# Fitting a nanobody to sulfide:quinone oxidoreductase

On sulfide:quinone oxidoreductase from Nitrosomonas, this nanobody covers the end of a helix, the loop and strand that follow, and the edges of neighboring helices.

Target sequence, possibly a single domain: MSIVTTKLDEKLFITGQISVDDLAEIATAGYQSIICNRPDHEEGETQPTSLELEKAARILGINFIYLPIEVGPVSTRKIESFNKLLTELPGPILAFCNTGNRARALYELN

Starting nanobody: EVQLVESGGGLVQPGGSLRLSCAASGRTSDDDAMGWYRQAPGKGRELVAGIVLSGDITGYADSVKGRFTISRDNAKNTLYLQMNSLRPEDTAVYYCAFIVQIPSGSFYRIYFYWGQGTLVTVSS

Every structure and outcome here reflects a computational prediction, not a laboratory measurement. Numbering runs sequentially along each chain rather than following an antibody scheme.

At the start, the nanobody's CDR2 loop meets target R58 and I59, while its Y37, L47 and I99 gather around target L60. CDR3 also runs along target G61 to N63 and reaches P90. Each trial makes one or more replacements in the baseline, the best nanobody so far.

## 1. I57E

What does I57E do in CDR2?

It is predicted to bind worse. Isoleucine rests against target R58 and I59, whereas the glutamate variant has no reliable placement. Any attraction to R58 apparently fails to repay the lost nonpolar contact.

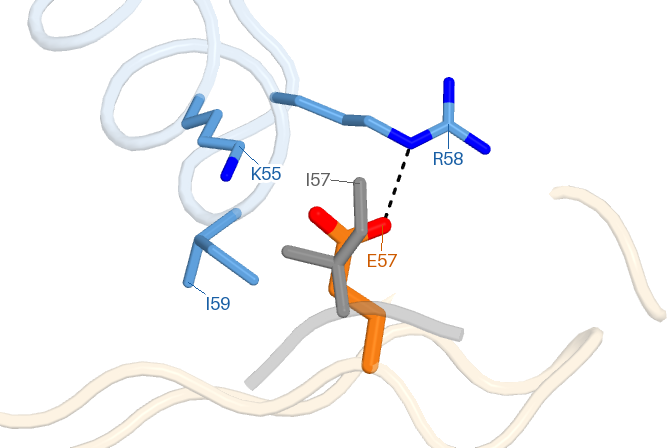
I57E, with the old side chain gray, the new one orange, and target K55, R58 and I59 blue. In every panel, a dashed line is a polar contact in that particular model; some don't hold up in repeat predictions, and the text doesn't count them.

## 2. I99L

How does I99L fare in CDR3?

It comes out behind in the prediction. I99 touches target L60, and with leucine the docking becomes uncertain. The two residues are equal in size, so branching may matter.

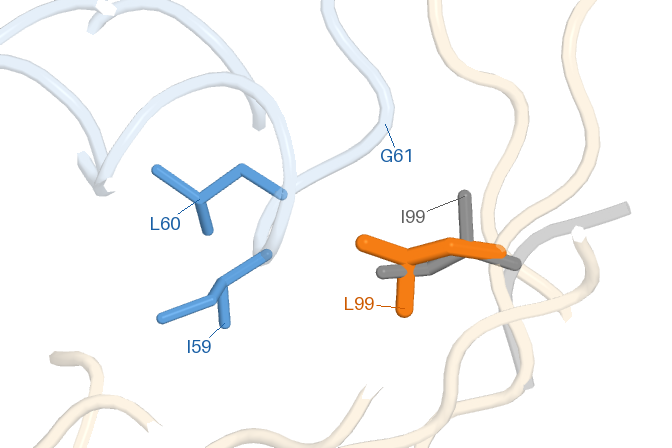
I99L overlaid on the earlier pose, with target I59, L60 and G61.

## 3. F112D

What follows from F112D in CDR3?

The replacement is computed to be unfavorable. The ring lies against target A27, while aspartate leaves the complex poorly defined. A charge probably makes a poor partner for alanine's methyl group.

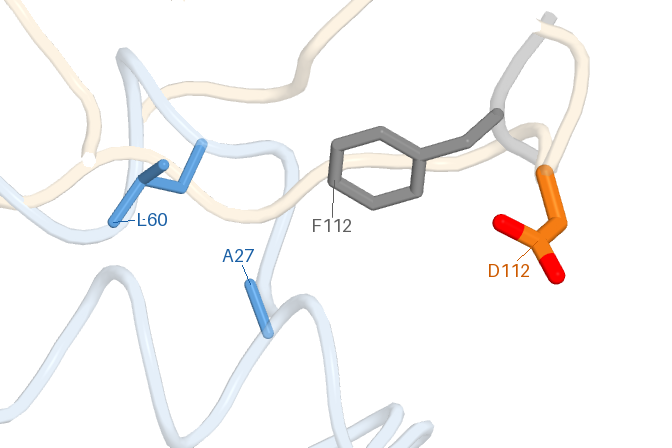
F112D overlaid on the earlier pose, with target A27 and L60.

## 4. G50K

How does G50K in CDR2 affect the complex?

It is predicted to destabilize it. Glycine only grazes target I59, and no dependable arrangement emerges with lysine. There may be little room for a side chain.

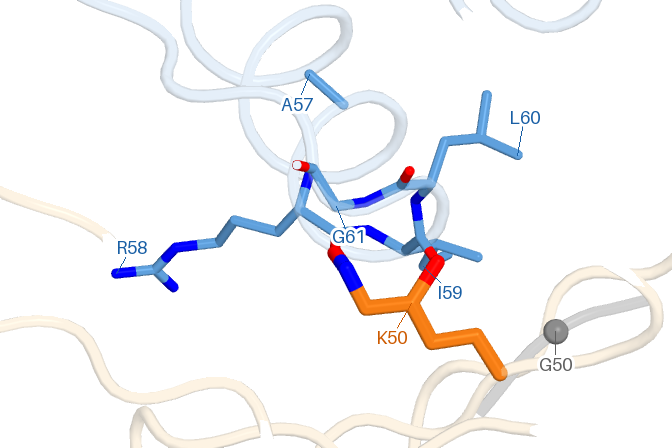
G50K beside target residues A57 to G61.

## 5. I110L

Where does I110L in CDR3 leave the design?

Behind the baseline, in the prediction. I110 contacts target Q32, G61 and I62 and makes a backbone hydrogen bond to Q32. The leucine variant cannot be placed with confidence, suggesting that shape matters beyond hydrophobicity.

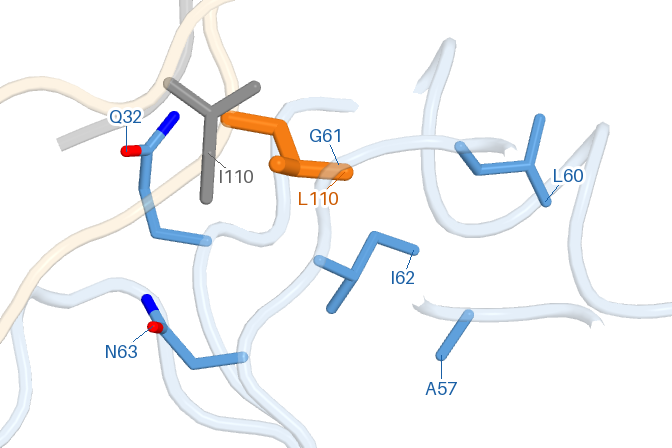
I110L overlaid on the earlier pose, with target Q32, G61, I62 and N63.

## 6. G50A

What about G50A in CDR2?

This variant is predicted to bind worse. Glycine's faint contact with target I59 gives way to an uncertain pose. Since both a methyl group and lysine lose, tight space or glycine's backbone freedom is a likelier explanation than charge.

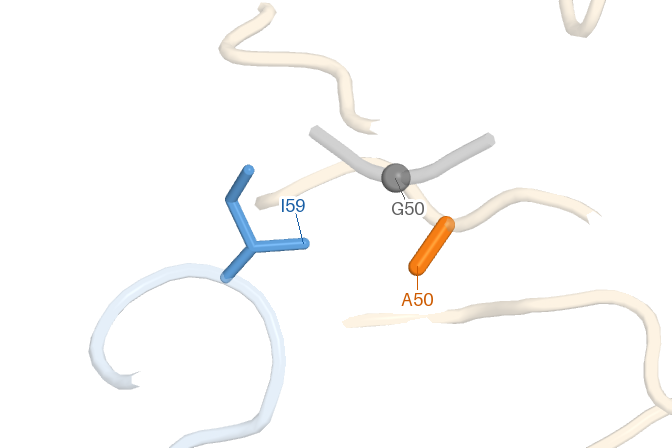
G50A beside target I59.

## 7. T58Y+I99K+I110V

How does T58Y+I99K+I110V, spanning CDR2 and CDR3, compare?

The combination is computed to be unfavorable. In the baseline, T58 brushes target I59, I99 meets target L60, and I110 lies against target Q32, G61 and I62. The variant has no convincing pose. Lysine beside a leucine could be costly, but no single replacement can be blamed.

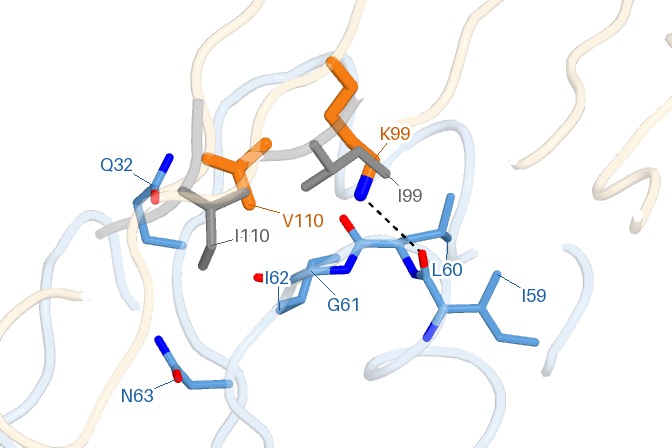
I110V and I99K near target Q32 and I59 to N63.

## 8. Q101R

What is the effect of Q101R in CDR3?

It is predicted to bind far better and joins the baseline. Glutamine scarcely reaches target G61, whereas arginine lies against target R58. Their charges match, but flat guanidinium groups can stack, and binder D31, which forms a salt bridge with R58 in this design, may offset the repulsion.

Elsewhere, binder K65 gains a salt bridge to target D21, and F112 meets target G61. Binder Y37 and I99 release target L60, and I57 leaves target R58, so the benefit may reflect this wider rearrangement.

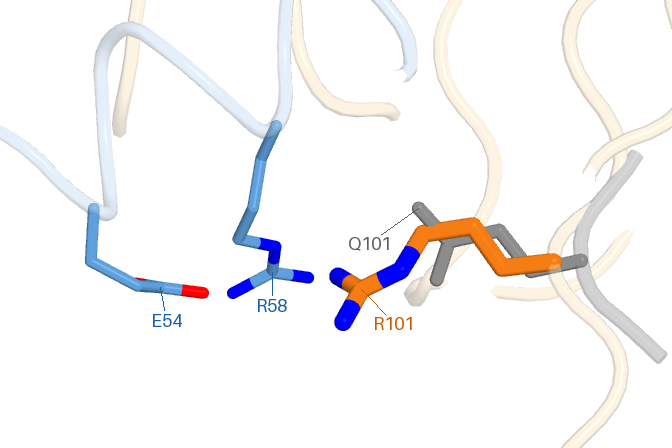
Q101R near target E54 and R58, with the old binder overlaid on the new pose.

## 9. A33P+V52T+F112L

What happens with A33P+V52T+F112L, one replacement in each CDR?

Together they are predicted to destabilize the complex. Position 33 loses its light touch on target R58 and I59, position 52 no longer holds R58, and position 112 moves from target G61 to A27.

The nanobody shifts, returning Y37 and I99 to target L60 but breaking D31's salt bridge and bringing its E46 near the likewise negative target D21. The individual effects cannot be separated.

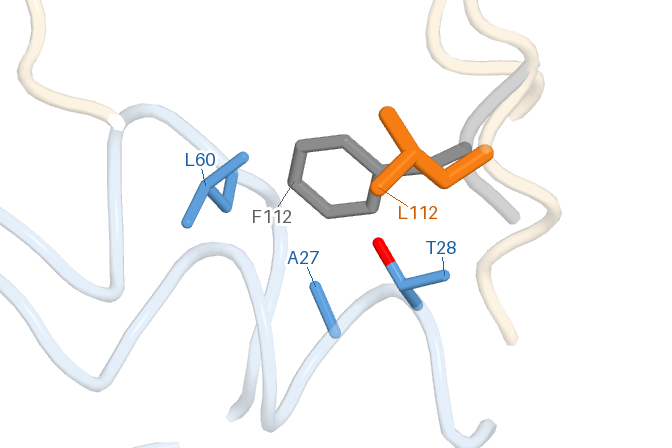
F112L near target A27, T28 and L60, with the old binder overlaid on the new pose.

## 10. D31Y

How does the design respond to D31Y in CDR1?

It comes out far behind in the prediction. Aspartate pairs with target R58, whereas tyrosine cannot form that salt bridge and yields no trustworthy pose. Either lost charge or added bulk could be responsible.

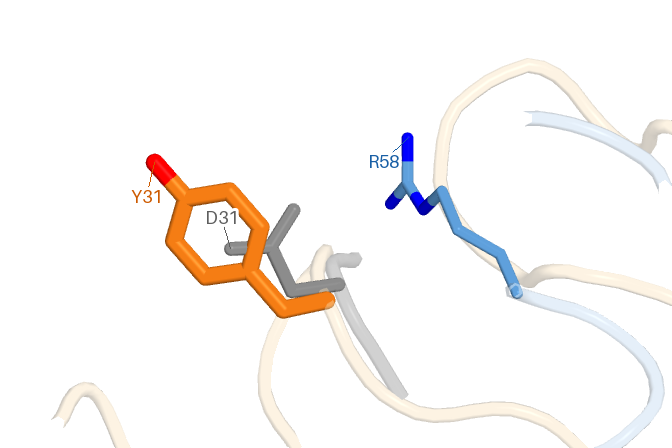
D31Y overlaid on the earlier pose, with target R58.

## 11. D31N

And D31N, at the same position?

It is predicted to bind far worse. Asparagine is about the size of aspartate, yet the bridge to target R58 is forfeited and the placement is again uncertain. Both results point to the negative charge as the important feature.

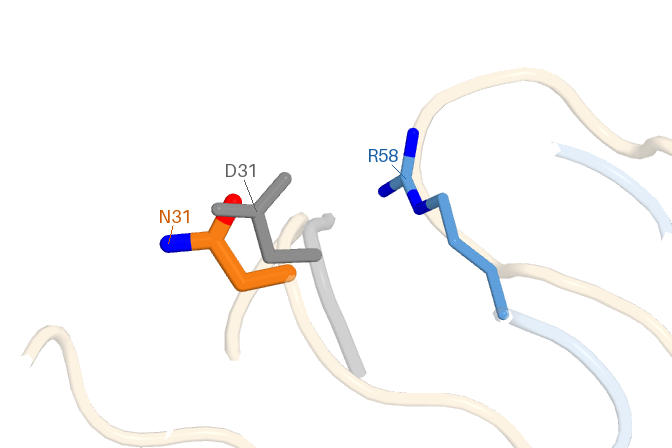
D31N overlaid on the earlier pose, with target R58.

## 12. I57L

What comes of I57L in CDR2?

It is computed to be unfavorable. Both side chains touch target K55 and I59, so the contacts do not explain the difference.

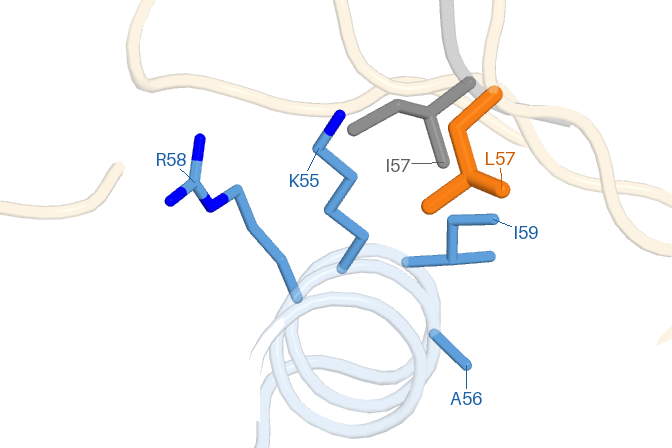
I57L beside target K55, A56, R58 and I59.

## 13. F112S

How does F112S in CDR3 perform?

Serine is predicted to destabilize the complex. The ring covers target G61, but serine finds no lasting partner, and binder K65 loses its bridge to target D21. The ring may help hold the nanobody's orientation.

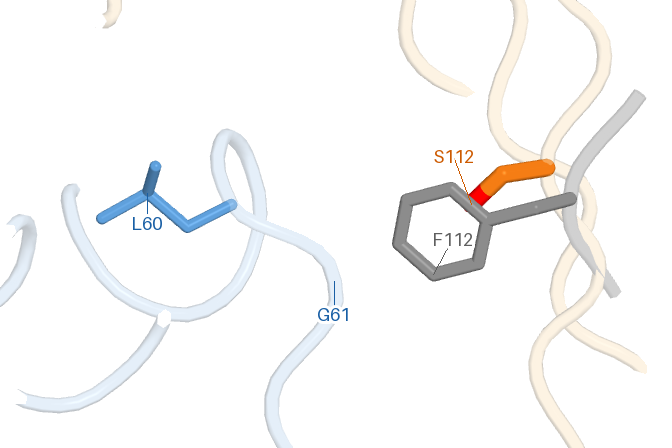
F112S beside target L60 and G61.

## 14. I57E

What does I57E do on the baseline carrying R101?

It is computed to be strongly unfavorable. Glutamate trades contact with target K55 and I59 for a salt bridge to R58. The nanobody moves, its D31 and K65 bridges break, and R101 leaves target R58. The new ion pair seems to displace a more valuable network.

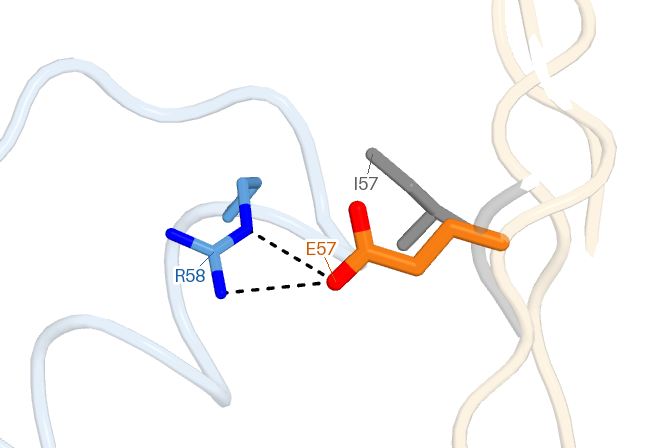
I57E near target R58, with the old binder overlaid on the new pose.

## 15. F112Y

Where does F112Y in CDR3 stand?

The prediction puts it behind. Tyrosine leaves target G61 for A27 and hydrogen-bonds to the backbone of target L60. The repositioned nanobody gains contacts with target I65 and P90 but loses D31's bridge to target R58, which plausibly outweighs them.

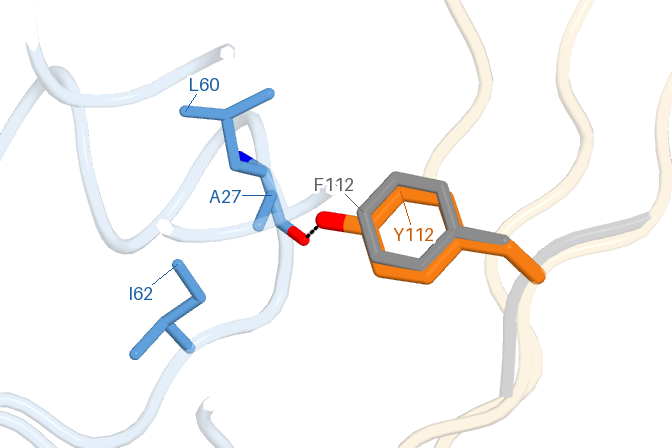
F112Y near target A27, L60 and I62, with the old binder overlaid on the new pose.

## 16. V52L+I57Y+F107Y

What results from V52L+I57Y+F107Y, across CDR2 and CDR3?

The set is predicted to stabilize the complex greatly, and all three replacements enter the baseline. Where valine reaches only target R58, L52 also meets K55 and I59. Y57 keeps target K55 and I59 and adds A56. Y107 retains phenylalanine's contacts with target N63, E88, L89 and P90.

Binder A33 and I99 also close around target I59, whose backbone gains a hydrogen bond from binder Y37. Fuller coverage of the helix is a reasonable explanation, though no replacement is tested alone.

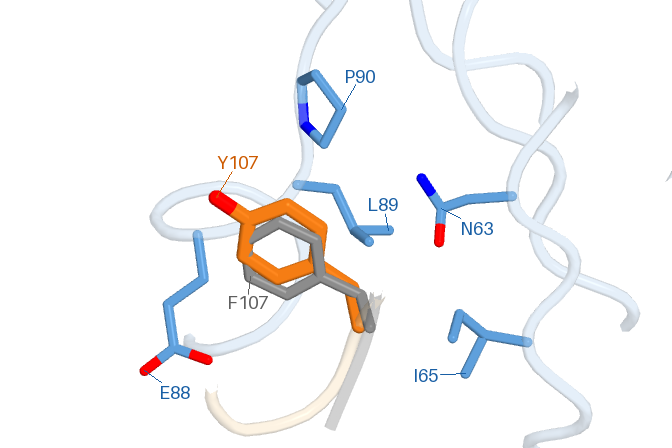
F107Y beside target N63, I65, E88, L89 and P90.

## 17. I110W

How does I110W in CDR3 turn out?

It is predicted to bind far worse. Tryptophan keeps isoleucine's contacts with target G61, I62 and N63, adds R58, and hydrogen-bonds to the I62 backbone. However, binder D31 and R101 both lose their hold on target R58, probably because the large ring intrudes.

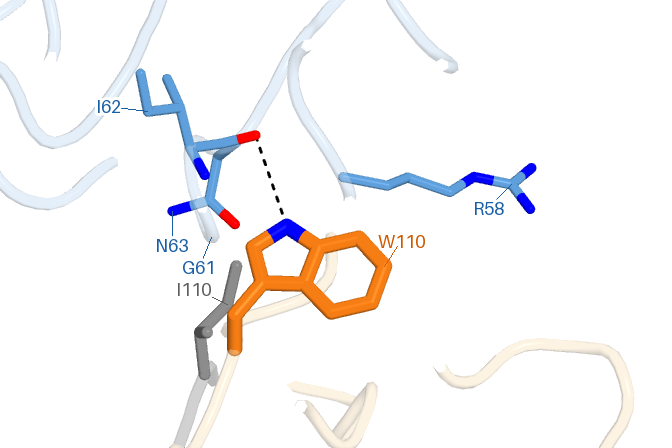
I110W beside target R58, G61, I62 and N63.

## What this target asks of a binder

The best design carries V52L+I57Y+Q101R+F107Y. It has a confidently modelled interface and is predicted to bind far better than the start.

Final sequence: EVQLVESGGGLVQPGGSLRLSCAASGRTSDDDAMGWYRQAPGKGRELVAGILLSGDYTGYADSVKGRFTISRDNAKNTLYLQMNSLRPEDTAVYYCAFIVRIPSGSYYRIYFYWGQGTLVTVSS

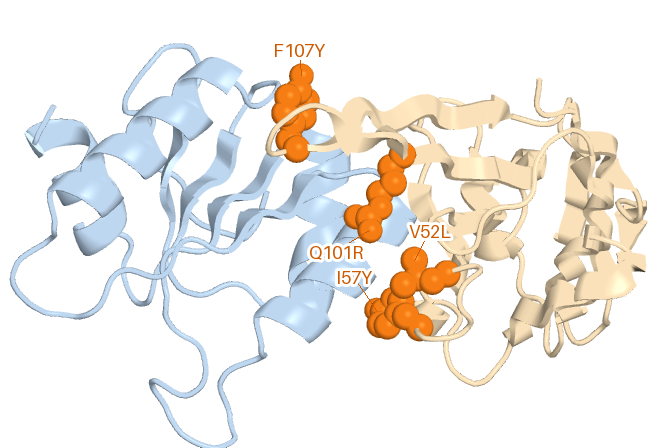
The final complex, with the target pale blue, the binder pale orange and side chains that differ from the start as orange spheres.

The predictions favor surrounding target R58 with a negative charge at binder position 31 and arginine at 101. They also favor generous nonpolar coverage of the target helix from K55 to I59, supplied here by binder L52 and Y57, which arrive together with Y107. That aromatic residue covers target N63 and E88 to P90, while framework K65 pairs with target D21.

At the target's G61 loop, binder I110 and F112 are preferred over every alternative tried. Binder G50 and I99 are likewise preferred, though tested only in the starting design.

The predictions discourage neutralizing binder position 31, placing an acid at 57, enlarging 50 or 110, and treating leucine as interchangeable with isoleucine. In these trials, a new hydrogen bond or salt bridge does not compensate when binder D31 loses its pairing with target R58.